# Fitting a minibinder to a serine aminopeptidase S33 protein

How can a small protein cover a surface where oily side chains lie among amides, lysines and arginine? It has to shield the hydrophobic groups from water without leaving buried polar groups short of partners. That was the problem for a 67-residue minibinder against a serine aminopeptidase S33 domain-containing protein.

Target sequence: MNIKEKNITIQGEYAIGATITYENEQKKSPAVVIIMGTGQLDRDGNGFGFKSNIYKELAQTFAEFGYVSARYDKRGTHASGGNFIRTGLSDLVNDAISVIQYLKKQPYVDADRILVCGHSEGTMITALLSEKEETAGLILLGGAGMSLKDALYYQNTRVAAEIPNLKGVAGAIFRKSFDLKKQLALIDDLFRKSKETTKDKVYAKGAVMPAKWLREHGAYTTADYNAILKSYGKPILAVTGKADMQADYRMLDALQGVSHITCSAPEGLTHILRVDHGDNSMLKLKKTYRELMKKPLDSDLKASIKNWLDTSF

Starting binder: KAKFISFEEFLEKDLEEKVAVVVELTKGMPPEIQQDLIDLHQKFYDFKFNQEDFYKNLVKKVKEFEK

Co-folded model of the target and the binder:
């Protein structure tokens, strides 16, 4: 029995449903807070038709490396209180800080050696929290050096490049209507509209716009995130795979040459942290992920994380 | 007579599959209305809340045409 877990509730502004993962409680261990990406997946990285286990496998990996880890449900989802649609970026940052503060108080955790591992949107949350809460290092997976808006531009640009290849009658119809400039203008319009209200959510045509989330993300540029990371001064590992279709690995270029930042862009590594040697099609993304999820996290990624941890701490 | 899937099932389809669902549900409509709905889907696929609004309105329009 090598790896143990316990489910707990951490009190932030709302109750935070969390899982602590560890191998041994006998001495104070370093710790890692794992911060998930966008959406309503559970703390393991799972939802309807999507069983990635990304964050569960990261937690197990850190436990194998001698780290205590904490992963938790996003505000207003699963076992965490609050309201998901009313939740903004600042709320997500504050919840992550509550989890860090909980770990700092545990007798089995070395409070001076708490790292944060952010994935996707979690990379942005990690950067922002690093200005507010003392941490020992940052691990940024699939999103370093990007704002949410720039990630959306990247993803739409990739879709646009593939639209000419759509098959059949449905493809022919869609090709007539798709216009990248109009799609990017829609993104800009949503962020603009979010700034024109102070409400946390806005009702529109039978759905709810998460206005606080859009407004608060829109307040930060890619340059803002890069400046925060460059100023952090303690070890950072930033990994974005070259096969990542949701985060652009070339954005790591702005972080190259900074002494405390180690950048890596592994061949074939995808956004779900598995390797894909296929065509990396945005139009087949869900189909591709369903097959890749049958594999564990990429072993070379895990080895590179361990090497970085061993050399930096 | 249209057969509707849940919003959650629709959300988890790839873009080509989503377009195929929209085309199938609207094939009885005038072609210009069908194309307008496909164009609207394309504008909103990036965000869950936009896709939810789109899908609910799509279902409503299909039901109205079947009356």

All structures and outcomes here were computed, not measured. Each candidate was made from, and compared with, the best design so far, called the parent.

## Helices 4 and 1

The replacement p.Asp53Ala ranked better and was kept. In binder helix 4, Asp53 had rested against target Lys205 and Ala207, whereas alanine touched only Lys205. The carboxylate had formed no salt bridge, so removing it may have spared the cost of partly burying a charge.

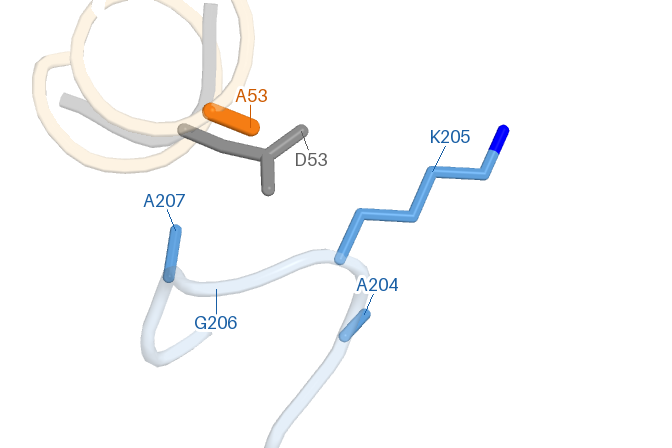
The p.Asp53Ala site, with the old side chain gray, the new one orange, and target Lys205, Gly206 and Ala207 blue. These views use one predicted model apiece and draw its polar contacts as dashes; the text counts only contacts that most of the models share.

Combining p.Glu12Asp with p.Ala53Val left the ranking about the same, and neither was retained. In helix 1, the shorter acid traded a salt bridge with target Lys286 for one with Arg290, while binder Val53 met target Lys205 just as alanine had.

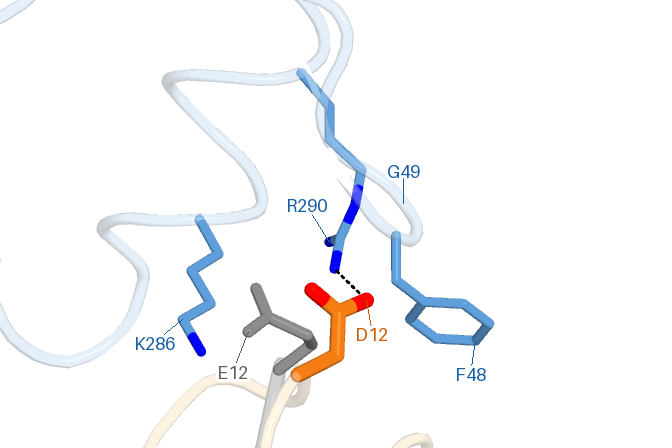
The p.Glu12Asp site beside target Phe48, Lys286 and Arg290.

## Where helices 2 and 3 met the target

Together, p.Val19Leu and p.Ala20Lys were predicted to strengthen binding, and both entered the parent. In helix 2, Val19 had touched target Phe174, and leucine also reached Ala170 and Ile173. Binder position 20 went from no steady contact to grazing target Ala170. Fuller coverage of this hydrophobic patch is a plausible explanation, though neither replacement was tested alone.

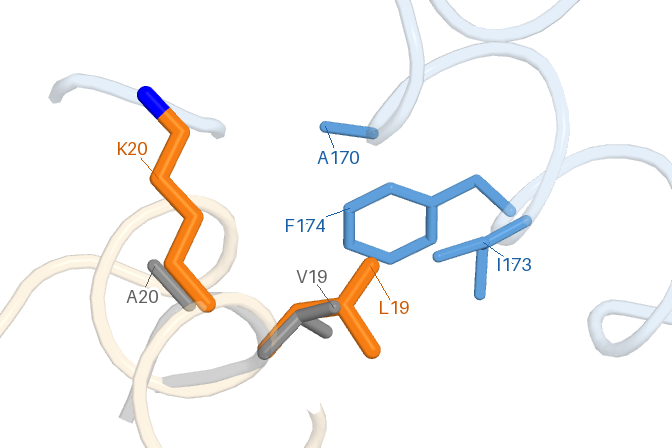
The p.Val19Leu and p.Ala20Lys sites with target Ala170, Ile173 and Phe174.

The pair p.Lys13Leu and p.Asp46Thr ranked better and was carried forward. Binder loop position 13 only brushed target Lys286, before and after. In helix 3, Thr46 preserved the aspartate's hydrogen bonds to target Asn156 and Gln183 and added contact with Ile187. An uncharged residue may have suited this partly oily spot, but the credit belongs to the pair.

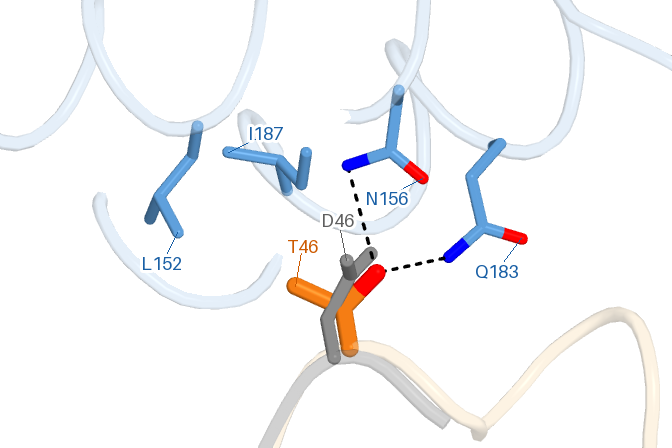
The p.Asp46Thr site among target Leu152, Asn156, Gln183 and Ile187.

Next, p.Gln42Phe improved predicted binding and was adopted. Glutamine had lain against target Phe174 and Ser177. Phenylalanine kept those neighbors, reached Phe178 and made a backbone hydrogen bond to Gln183. The ring probably complemented the target's aromatic side chains better than an amide did.

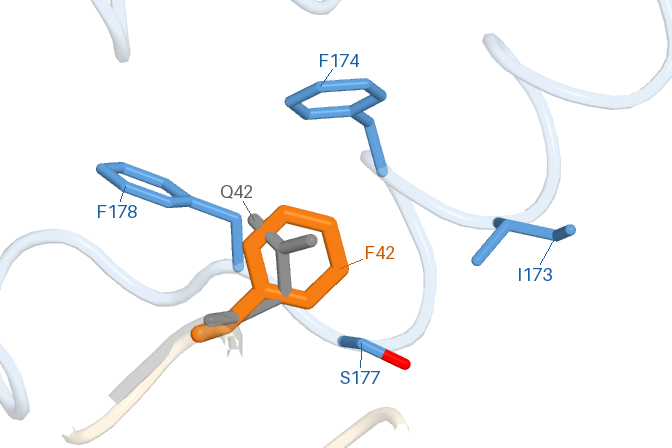
The p.Gln42Phe site with target Ile173, Phe174, Ser177 and Phe178.

The candidate carrying p.Thr46Phe ranked better and became the parent. Threonine's hydrogen bonds to target Asn156 and Gln183 gave way to a ring nestled against Gln155, Asn156, Val159 and Phe178. The binder shifted, bringing its Leu15 against target Val159 and moving its Glu12 salt bridge from target Lys286 to Arg290. Filling this space apparently outweighed the lost hydrogen bonds.

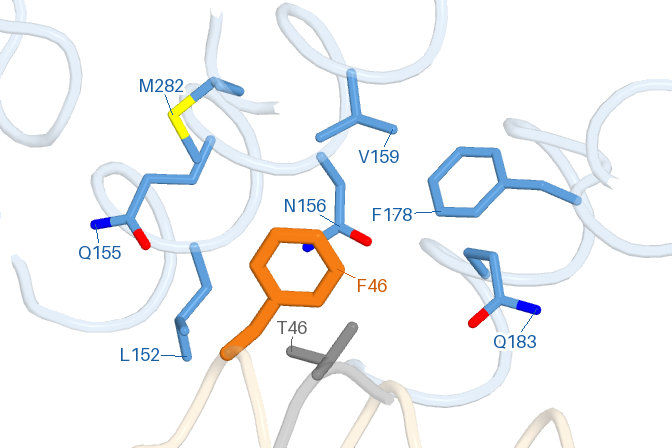
The p.Thr46Phe site with target Gln155, Asn156, Val159, Phe178 and Gln183.

## From helix 3 through the loop to helix 4

With p.Lys48Leu, the design ranked far worse, and the parent stood. This binder loop lysine had leaned on target Thr38, while leucine found no steady partner. The shorter, branched side chain may have lacked the necessary reach or polarity.

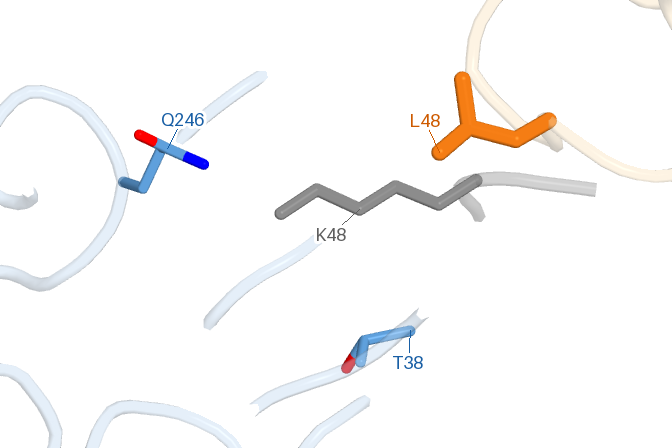
The p.Lys48Leu site near target Thr38 and Gln246.

The combination of p.Asp39His and p.Phe47Val was predicted to weaken binding greatly and was dropped. Binder Asp39 had formed a salt bridge with target Lys182, hydrogen-bonded to Gln183 and touched Leu186. In the shifted complex, histidine met Ser177 instead. Binder Phe47 had sat among target Leu152, Ile187, Leu190, Phe191 and Leu214, of which valine reached only Leu190. Either the broken charge pair or the underfilled pocket could have been responsible.

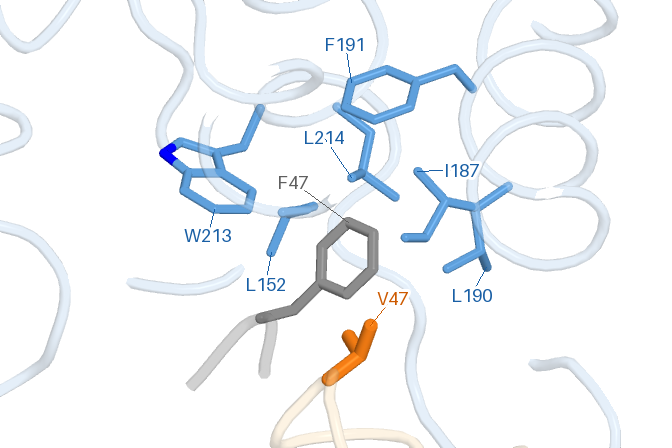
The p.Phe47Val site among target Leu152, Ile187, Leu190, Phe191 and Leu214.

In helix 4, p.Asn57Gln made no appreciable difference to the ranking and was not kept. Asparagine had skimmed target Gly206, and the longer glutamine settled against it, evidently to little effect.

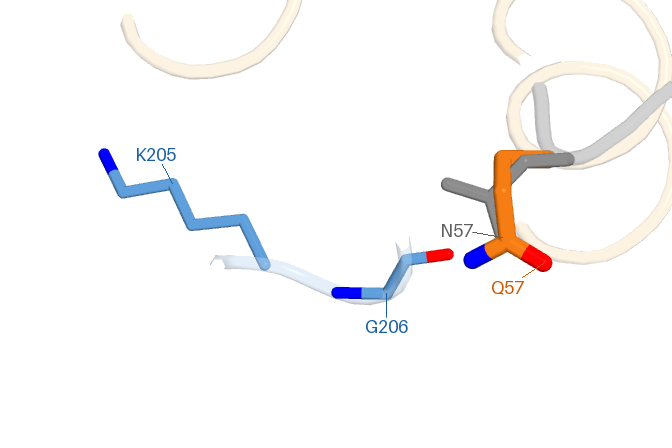
The p.Asn57Gln site beside target Lys205 and Gly206.

The p.Asp39Pro candidate ranked far worse and was discarded. The links to target Lys182, Gln183 and Leu186 vanished, proline made no steady contact, and the binder moved. Besides removing the charge, proline may have strained helix 3, since it lacks a backbone hydrogen-bond donor.

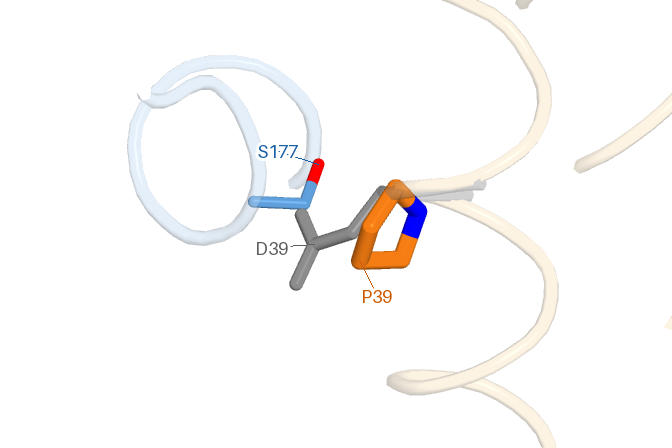
The p.Asp39Pro site near target Ser177, with the old binder laid onto the new pose.

At the same position, p.Asp39Thr sharply weakened predicted binding and was set aside. Threonine likewise lost the aspartate's partners as the binder shifted. Proline's backbone was therefore unlikely to be the whole story: histidine, proline and threonine all lacked the negative charge that had paired with target Lys182.

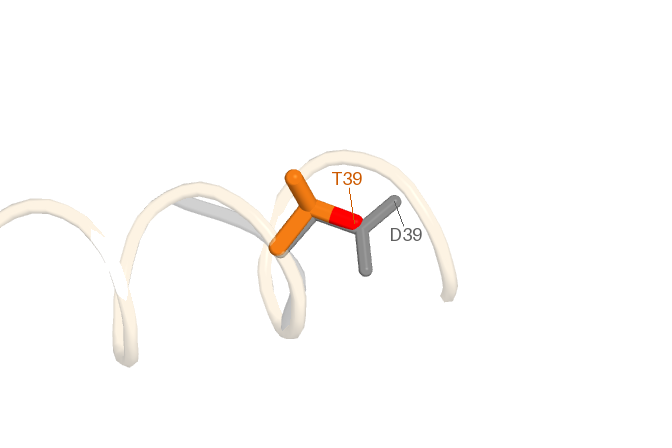
The p.Asp39Thr site, with the old binder superimposed on the new pose.

## The nonpolar faces of helices 2 and 3

Introducing p.Leu19Arg gave a far worse ranking, so leucine stayed. It had covered target Ile173 and Phe174, whereas arginine held no steady contact and the binder docked differently. A charged group was probably too costly to bury on that oily patch.

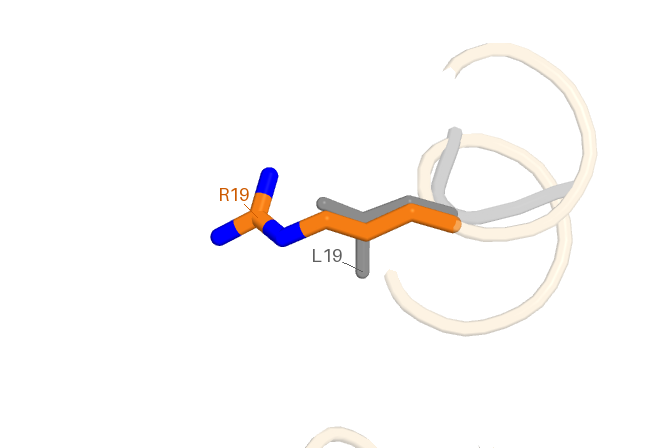
The p.Leu19Arg site, with the old binder overlaid on the new pose.

The replacement p.Phe44Tyr was predicted to weaken binding substantially and was rejected. In helix 3, phenylalanine had pressed against target Ala207 and Met209, but tyrosine only grazed Ala207. Its added hydroxyl may have found neither room nor a polar partner there.

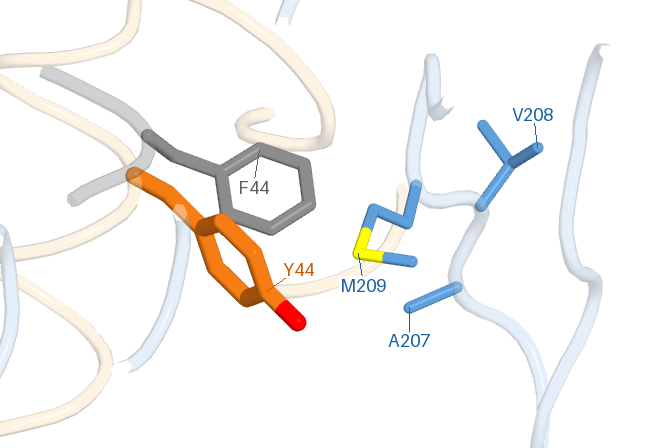
The p.Phe44Tyr site with target Ala207, Val208 and Met209.

At the start of helix 2, p.Leu15Ala ranked far worse and was not retained. Alanine still touched target Phe174 and Leu283 but lost leucine's contact with Val159, suggesting that a longer side chain was needed to fill the space between them.

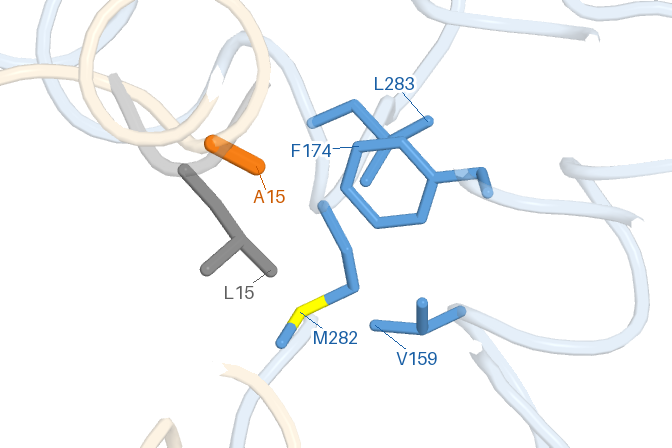
The p.Leu15Ala site among target Val159, Phe174, Met282 and Leu283.

## Along helix 3 and its adjoining loop

Predicted binding weakened greatly with p.Asp36Asn, leaving the parent unchanged. Binder Asp36 had made a salt bridge with target Lys205. Asparagine had no steady partner, and the binder shifted. Because the two side chains are nearly the same size, the lost charge is the likeliest cause.

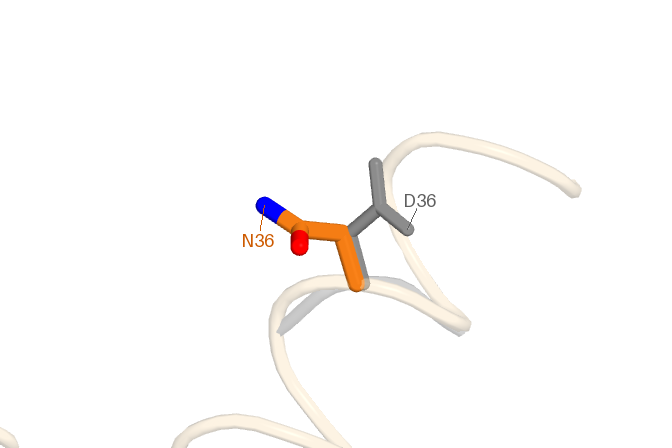
The p.Asp36Asn site, with the old binder laid onto the new pose.

In the loop, p.Lys48Tyr ranked far worse and was dropped. Like leucine, tyrosine lost lysine's contact with target Thr38 and gained nothing steady in return. A flexible, charged residue may suit this position, although that contact alone hardly explains such large penalties.

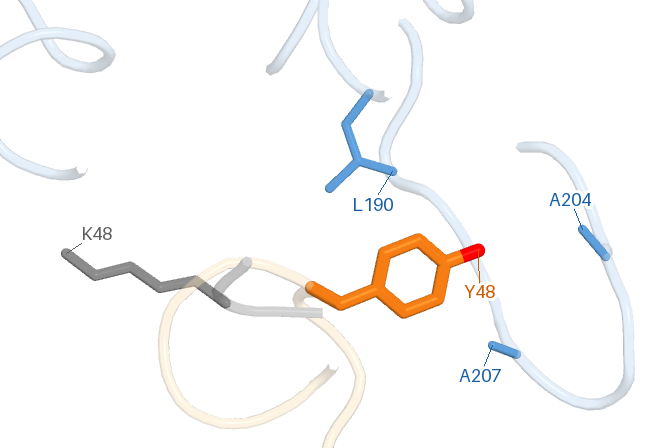
The p.Lys48Tyr site with target Leu190, Ala204 and Ala207, the old binder overlaid on the new pose.

The candidate with p.Phe42Val ranked far worse, and phenylalanine stayed. In the parent, the ring had met target Phe174, Phe178 and Gln183. Valine touched Phe174, Ser177 and Phe178, but the binder shifted and its Leu15 and Glu16 came away from target Phe174. The ring's bulk may have supported the packing of helix 2 as well as its own.

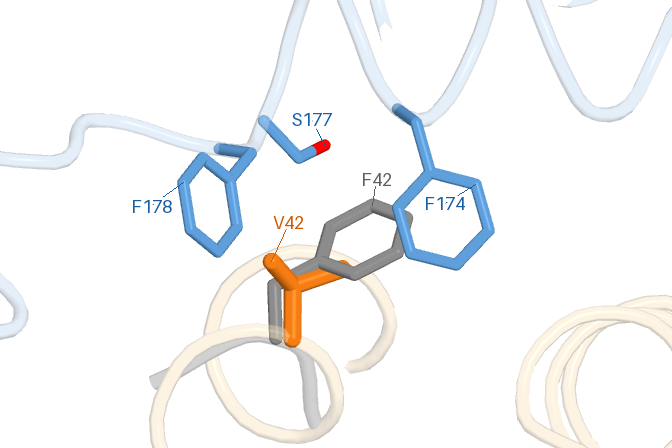
The p.Phe42Val site with target Phe174, Ser177 and Phe178, the old binder superimposed on the new pose.

## What this surface asked of a binder

The best design was the parent established by p.Thr46Phe, which also carried p.Lys13Leu, p.Val19Leu, p.Ala20Lys, p.Gln42Phe and p.Asp53Ala. It ranked far better than the start, and its interface was predicted with confidence.

Final binder: KAKFISFEEFLELDLEEKLKVVVELTKGMPPEIQQDLIDLHFKFYFFKFNQEAFYKNLVKKVKEFEK

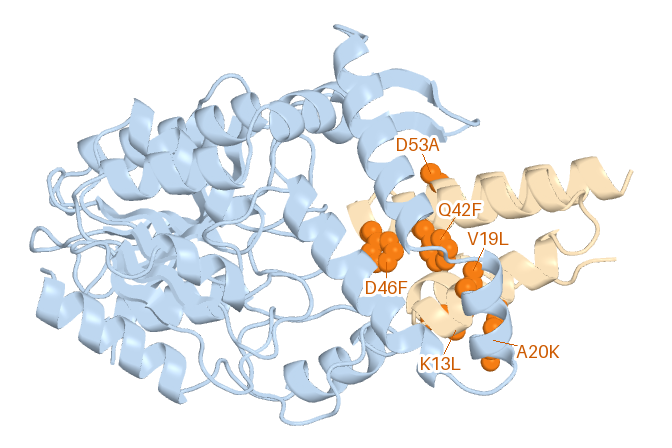
The whole final complex, with the target pale blue, the binder pale orange, and side chains that differ from the start as orange spheres.

The predictions favored a well-filled hydrophobic center. Binder Leu15, Leu19, Phe42 and Phe46 covered the target patch formed by Val159, Ile173, Phe174 and Phe178, while binder Phe44 lay against target Ala207 and Met209. Binder Phe47 occupied the pocket around target Ile187 and Leu190, though its contribution was never isolated.

Around that center, they favored acids at binder positions 36 and 39, opposite target Lys205 and Lys182, and lysine at binder position 48. Proximity to a target lysine did not by itself justify an acid, as binder position 53 did better with a small nonpolar residue. Binder Asp14 hydrogen-bonded to the target backbone from Leu285 to Lys287 in both the starting and final designs, but was never varied.

The changes to avoid in the binder, by these predictions, were shrinking Leu15 or Phe42, putting arginine at position 19, adding a hydroxyl to Phe44, exchanging Lys48 for a hydrophobic or aromatic residue, and neutralizing Asp36 or Asp39.